The target is a bacterial cupin domain-containing protein.

Target sequence: MRLEPRRPSTKGPANMFTGDVWFEVIAAPQPAPSRMRVNSVHFAPGARTAWHVHAVGQTVHVTEGCGLIQSRGGEVTEMRPGDTVYTPPGEWHWHGAAPDTLMTHLAMWEAPEEGAESEWGDLVTDEEYRSRT

Starting minibinder sequence: MTKKELNAKLMKRAEELIEEIIEALADIKNVDEDKVKRKNKKAIKFYKKNFDDFLEEDKKKVANSILFYEKMVARIKKYLIVKLLGEI

The two are predicted to dock like this:
Amino acid sequence: MRLEPRRPSTKGPANMFTGDVWFEVIAAPQPAPSRMRVNSVHFAPGARTAWHVHAVGQTVHVTEGCGLIQSRGGEVTEMRPGDTVYTPPGEWHWHGAAPDTLMTHLAMWEAPEEGAESEWGDLVTDEEYRSRT
Amino acid sequence: MTKKELNAKLMKRAEELIEEIIEALADIKNVDEDKVKRKNKKAIKFYKKNFDDFLEEDKKKVANSILFYEKMVARIKKYLIVKLLGEI
Repeated sequence: MRLEPRRPSTKGPANMFTGDVWFEVIAAPQPAPSRMRVNSVHFAPGARTAWHVHAVGQTVHVTEGCGLIQSRGGEVTEMRPGDTVYTPPGEWHWHGAAPDTLMTHLAMWEAPEEGAESEWGDLVTDEEYRSRT
Repeated sequence: MTKKELNAKLMKRAEELIEEIIEALADIKNVDEDKVKRKNKKAIKFYKKNFDDFLEEDKKKVANSILFYEKMVARIKKYLIVKLLGEI
């Protein structure tokens, strides 16, 4: 058993995030056979990811605030503390904070055996972000 | 000046103060904690002083933007304390 050192917060880059997003690595590469990655991700009001997809899928678990998530072709869905959302491999999506509140979630995924872990597309426009059907 | 025009000026100033916090956090490994604390306190004081002059719909957004960076300051302090203890 090892108590892992705390890792510093990193500001998300502007080509992958709109608004202020910060994250900490909670679980990073362990010796084989583990491939698990976990980040804690903090979104300022209105902040969000770009459209992206994970090779092995991603699980998001909200720990604070109010979040929004949308898969391409679907509706924008609210997430509250304790909610868990799974996006399967190949499903493009974005997630972030609601317009007037912060949001924190765990992001959990696996490195694939081969290839890239994720793909990142366009930033989510204000029109897409505000869409509520 | 109208209420809407005053609110736009206050929102712009709040955004500038938050940006000063972000700039002070640009190098997290070498952050000047006292500088970040002063910038955060400056934003809090500005919000409190002008609370009644913000439009109601913007009060929540501004408060939560400031709270977000207050939590960031607390996380940085926690990281720096553990780092210092790990070096002793």

All structures and binding outcomes described here are computational estimates, and none has been measured.

The first mutant changes binder Val82 to Ala. The valine sits in a loop and only grazes the target's Arg6. This mutant outperforms the starting design in silico and becomes the parent sequence, on which further mutations are made. Alanine is just as marginal a partner for Arg6, but binder Ile88 now rests against that arginine, so the smaller side chain may help the binder's tail settle.

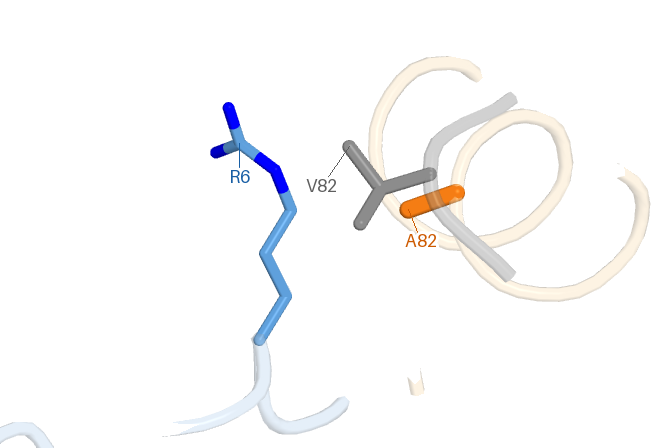
Val82 to Ala near target Arg6, with the old side chain in gray, the new one in orange and target residues in blue. Each close-up shows one of several predicted models, with close polar atoms joined by dashes; the text follows the consensus of the predictions, so the two can differ.

In the binder's third helix, Arg75 lies against target His42 and hydrogen bonds to it. Mutating Arg75 to Lys is predicted to diminish binding sharply, so arginine stays. The lysine still touches His42 and gains a salt bridge to target Glu24, but the hydrogen bond is gone. Arginine's longer reach and branched, hydrogen-donating tip probably matter more here than positive charge alone.

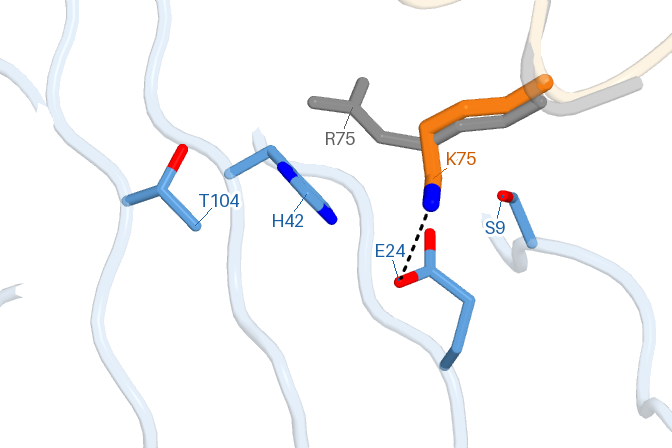
Arg75 to Lys, with target Ser9, Glu24, His42 and Thr104.

Lys61 to His alters a residue of the same helix that leans on target Asp100. The mutant scores below the parent sequence and is dropped. Histidine touches target Pro45 and hydrogen bonds to the backbone of target Pro99, while binder Lys60 loses its salt bridge to Asp100. The new contacts apparently do not repay the weaker engagement of that acidic residue.

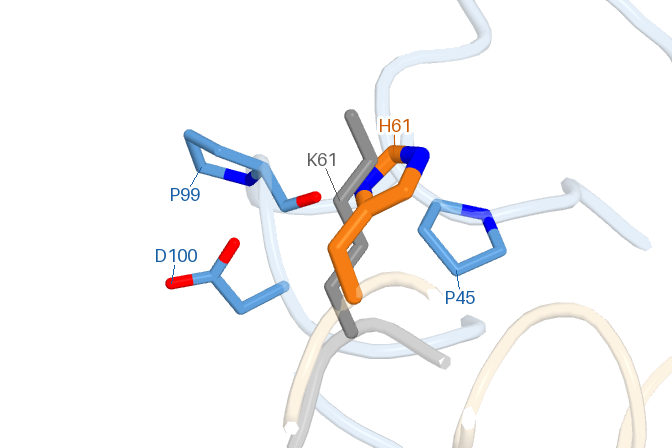
Lys61 to His, with target Pro45, Pro99 and Asp100.

Binder Lys71, also in the third helix, forms a salt bridge with target Glu64 and packs against both it and target Leu102. With Lys71 to Arg, the design scores about level with the parent sequence, which keeps its lysine. Arginine preserves the salt bridge without the packing, suggesting that charge is what counts at this position.

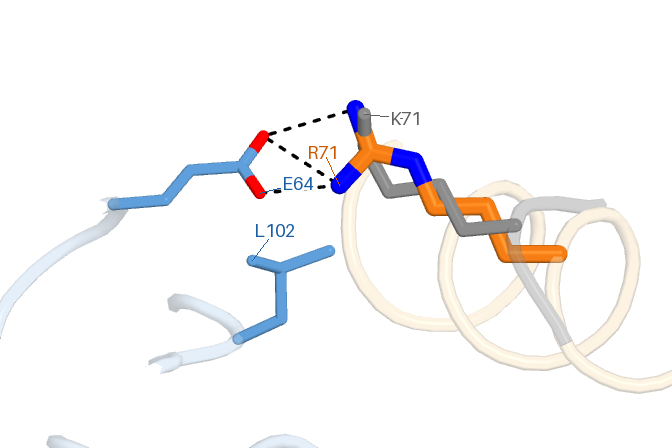
Lys71 to Arg beside target Glu64 and Leu102.

Arg75 to Glu reverses the charge of the binder residue that hydrogen bonds to target His42. The mutant underperforms in silico and is set aside. Glutamate loses contact with His42 and places a negative charge near target Glu24. Both replacements at position 75 forfeit the His42 hydrogen bond, a likely shared cause, though the contacts do not explain why lysine costs more.

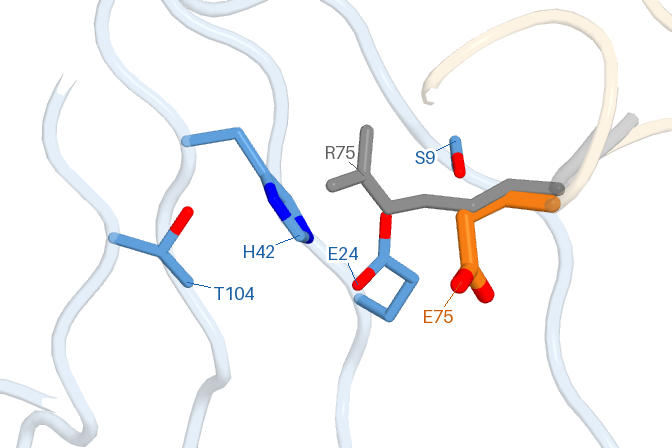
Arg75 to Glu, with target Ser9, Glu24, His42 and Thr104.

From the middle of the third helix, binder Phe68 nestles among target Trp22, His42, Phe43, Ala44 and Leu102. Phe68 to Ile is expected to reduce affinity greatly and is not kept. The mutant cannot be placed reliably on the target, so its contacts are unknown. Isoleucine is hydrophobic too, but its short, branched shape presumably cannot cover the surface that a flat ring does.

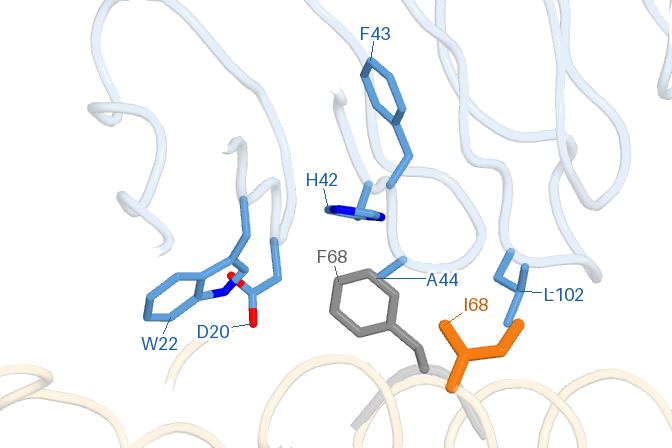
Phe68 to Ile, laid onto the parent's pose, with target Asp20, Trp22, His42, Phe43, Ala44 and Leu102.

Asn40 to Met changes a residue in the binder's second helix that has no lasting contact with the target. The mutant scores above the parent sequence and takes its place. Methionine makes no consistent target contact either, so the interface offers no explanation. Its greater tendency to form a helix might steady the binder's own fold.

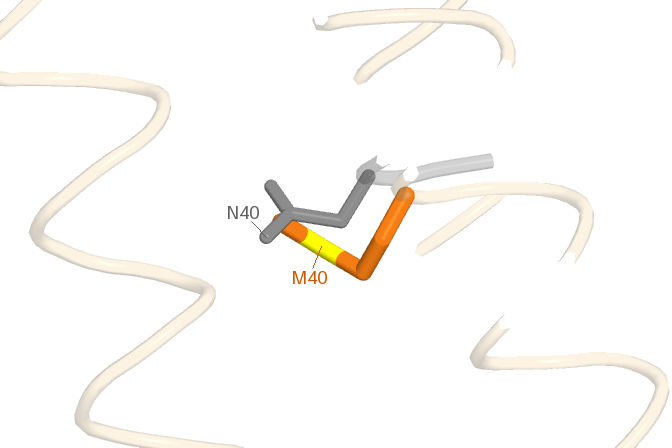
Asn40 to Met, with no target residue close enough to be drawn.

Binder Leu80, in the loop after the third helix, likewise lacks a steady partner on the target. Leu80 to Gly is predicted to boost binding and is carried forward. The binder shifts its pose, and Gly80 makes a backbone-to-backbone hydrogen bond with target Ser9. Binder Leu25 gains contact with target Lys11 and Trp22, and binder Met40 also reaches Trp22. In exchange, binder Ile28, Lys71 and Tyr79 come away from target Ser9, Leu102 and Arg7, respectively. Glycine allows backbone angles that other residues disfavor, which may let the loop pair with the target's main chain.

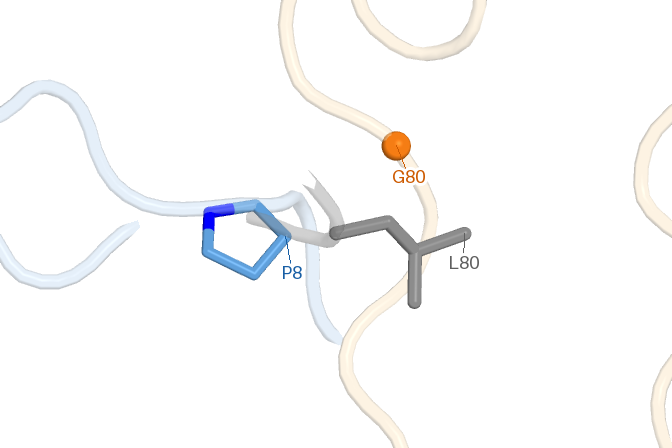
Leu80 to Gly near target Pro8, with the old binder laid onto the new pose.

In this new pose, binder Phe68 touches target Asp20 as well as its earlier partners, and Phe68 to Ile is tried again. The mutant scores far below the parent sequence, so phenylalanine remains. The binder moves, and isoleucine finds no stable contact. Binder Tyr69 stops packing against Asp20, and binder Arg75 loses target His42. The ring therefore seems to hold neighboring contacts in register besides making its own.

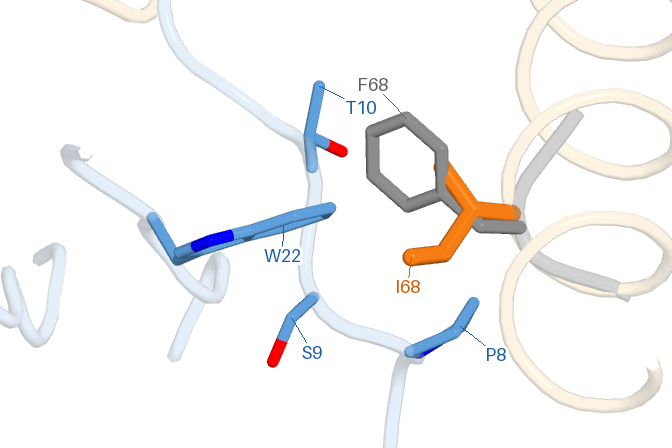
Phe68 to Ile, with the old binder laid onto the new pose and target Pro8, Ser9, Thr10 and Trp22 shown.

Lys60 to Tyr replaces a third-helix residue that lies against target Asp100 and forms a salt bridge with it. The mutation is expected to reduce affinity and is discarded. Tyrosine packs against target Asp100 and Thr101 but cannot pair charges. Further along the helix, binder Lys71 takes over target His42 from binder Arg75, and binder Leu67 loses target Leu102. Both the missing salt bridge and this rearrangement could contribute.

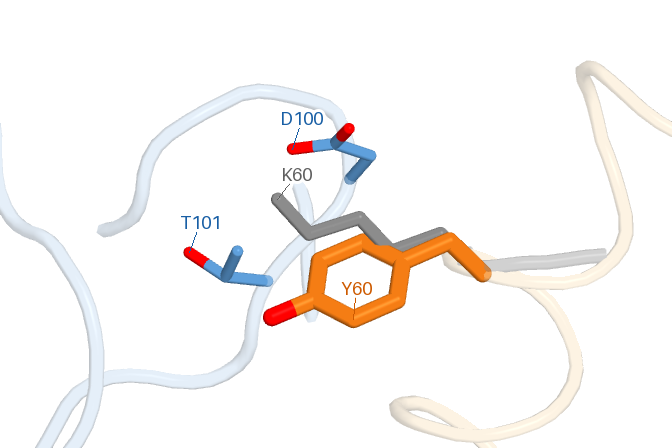
Lys60 to Tyr beside target Asp100 and Thr101.

At the end of the third helix, binder Tyr79 touches target Arg6 and hydrogen bonds to it. Tyr79 to Phe leaves predicted binding essentially unchanged, and the parent sequence stands. Phenylalanine keeps the ring against Arg6 without the hydrogen bond, so the hydroxyl appears to add little.

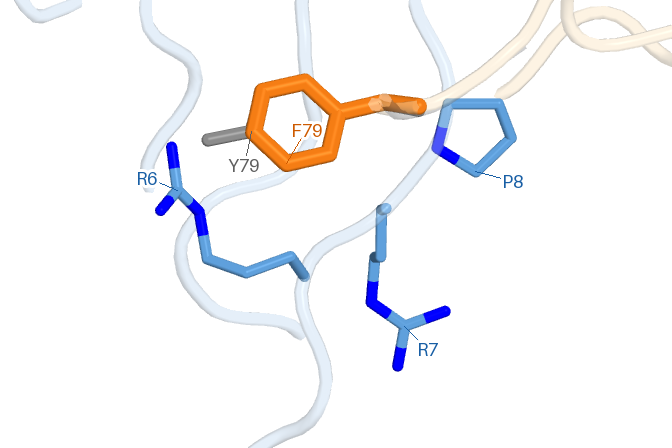
Tyr79 to Phe, with target Arg6, Arg7 and Pro8.

Lys71 to Arg returns in the shifted pose, where the binder lysine's only interaction with the target is its salt bridge to Glu64. The mutant matches the parent sequence in silico, more or less, and is not adopted. Arginine makes the same bridge, again implying that either positive side chain serves here, in contrast to position 75.

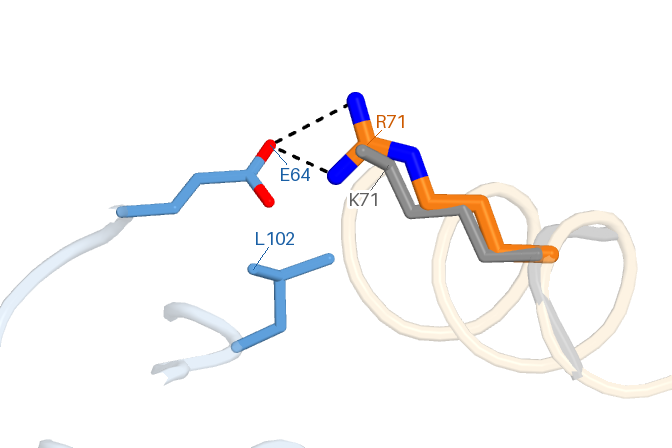
Lys71 to Arg, with target Glu64 and Leu102.

Phe68 to His puts a different ring at the binder position surrounded by target Asp20, Trp22, His42, Phe43, Ala44 and Leu102. It is predicted to diminish binding severely and is rejected. No dependable bound arrangement emerges. Histidine is aromatic but smaller and more polar, so together with the isoleucine results this suggests that the site needs size, flatness and hydrophobicity at once.

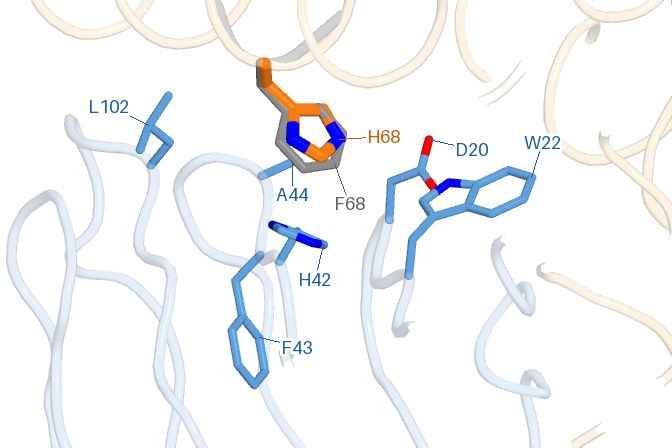
Phe68 to His, laid onto the parent's pose, with target Asp20, Trp22, His42, Phe43, Ala44 and Leu102.

Tyr79 to Trp enlarges the binder side chain that packs against and hydrogen bonds to target Arg6. The mutant scores about the same as the parent sequence, so tyrosine is retained. Tryptophan touches Arg6 and reaches target Glu24, without the hydrogen bond. Every aromatic residue tried here lies against Arg6, which may be all that this position requires.

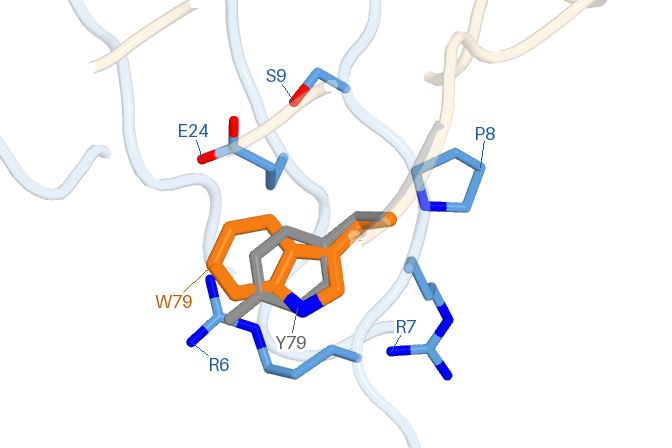
Tyr79 to Trp, with target Arg6, Arg7, Pro8, Ser9 and Glu24.

The binder's C-terminal residue, Ile88, now sits among target Met16, Phe17, Phe23 and Trp120, with its backbone hydrogen bonded to target Ser118. Ile88 to Tyr has little effect on expected affinity and is not carried forward. Tyrosine keeps Phe17 and Trp120, trading the other contacts for packing against target Val41 and Thr49 and a hydrogen bond to target His95. This largely hydrophobic region seems able to house either side chain.

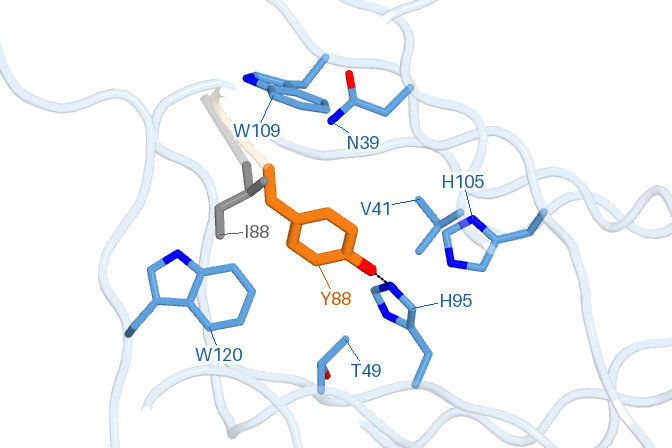
Ile88 to Tyr, with target Asn39, Val41, Thr49, His95, His105, Trp109 and Trp120.

Back in the third helix, binder Asn64 hydrogen bonds to the backbone of target Asp100 and Leu102 and packs against target Asp100 and Thr101. The Asn64 to Met mutant underperforms in silico, and asparagine stays. Methionine touches Thr101 and Leu102 but makes neither hydrogen bond, and binder Arg75 turns from target His42 to Glu24. The target's exposed backbone is probably better matched by a polar amide than by a nonpolar chain.

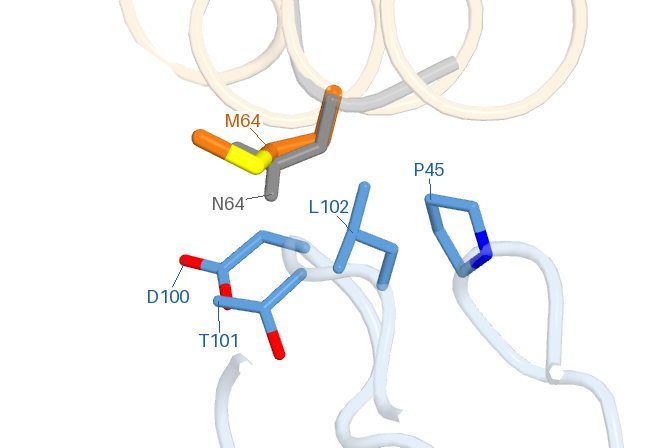
Asn64 to Met, with target Pro45, Asp100, Thr101 and Leu102.

Ala82 to Lys revisits the binder loop, where alanine now fits against target Pro8 and Thr10 and shares a backbone hydrogen bond with target Ser9. The mutant scores below the parent sequence and is dropped. Lysine keeps Pro8 and the backbone bond but loses Thr10. Binder Leu85 also leaves target Phe23, and binder Arg75 swaps target His42 for Ser9 and Glu24. Since alanine also scores above valine in the earlier comparison, a small side chain seems to suit this spot.

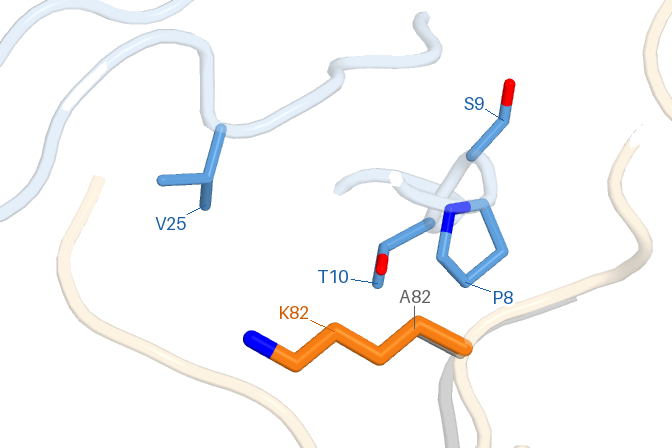
Ala82 to Lys, with target Pro8, Ser9, Thr10 and Val25.

Binder Tyr69 extends from the third helix to touch target Asp20 and hydrogen bond with it. Tyr69 to Ala is expected to reduce affinity, so the parent sequence is unchanged. Alanine has no steady hold on the target. New contacts appear elsewhere, including binder Ile22 against Asp20, but binder Leu25 and Met40 both lose target Trp22. The tyrosine may thus help position the other helices as well as engage Asp20.

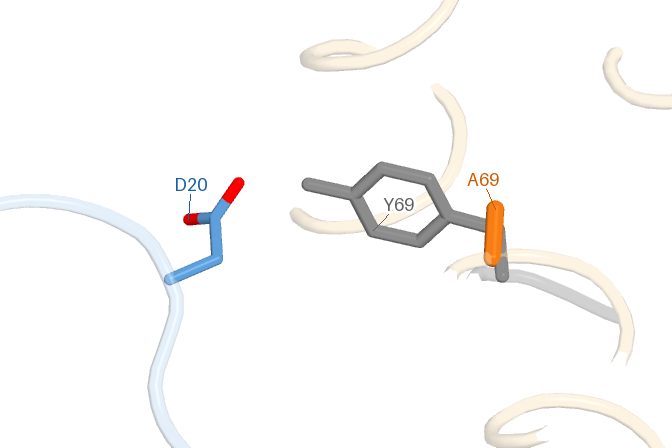
Tyr69 to Ala beside target Asp20.

Leu25 to Ala shortens a residue in the binder's first helix that rests against target Lys11 and Trp22. The mutant outperforms the parent sequence in silico and replaces it. Alanine retains both contacts, while binder Ile22 gains target Lys11, Gly19 and Asp20. Removing bulk plausibly lets this helix lie closer to the target.

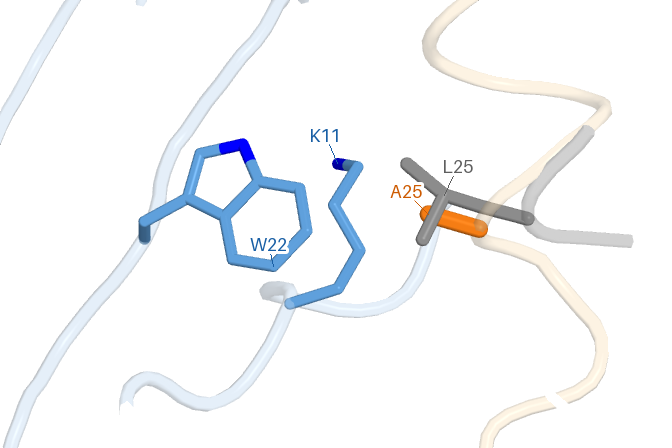
Leu25 to Ala, with target Lys11 and Trp22.

The best design of the series combines Leu25 to Ala, Asn40 to Met, Leu80 to Gly and Val82 to Ala. It scores far above the starting design, and its interface is predicted with confidence.

Final sequence: MTKKELNAKLMKRAEELIEEIIEAAADIKNVDEDKVKRKMKKAIKFYKKNFDDFLEEDKKKVANSILFYEKMVARIKKYGIAKLLGEI

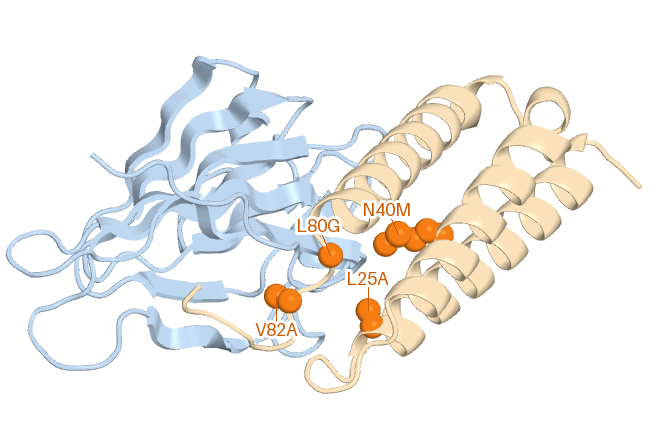
The whole final complex, with the target in pale blue, the binder in pale orange and the side chains that differ from the start as orange spheres.

The predictions favor a binder anchored by its third helix, with phenylalanine at position 68 against the target patch around His42, Phe43, Ala44 and Leu102. Around that ring they favor specific polar partners: binder Arg75 for target His42, binder Tyr69 for target Asp20, binder Asn64 for the backbone of target Asp100 and Leu102, and binder Lys60 and Lys61 beside Asp100. Other binder positions are more tolerant, accepting lysine or arginine at 71, any of the aromatic residues tried at 79, and isoleucine or tyrosine at 88.

Where the binder meets the target loop from Pro8 to Lys11, the predictions favor small residues, namely glycine at 80 and alanine at 25 and 82, with binder Met40 nearby against target Trp22. They disfavor a larger side chain at 82, a smaller or more polar one at 68, and mutations that give up the hydrogen bonds of binder Asn64, Tyr69 or Arg75 or the salt bridge to target Asp100, even when new contacts form in exchange.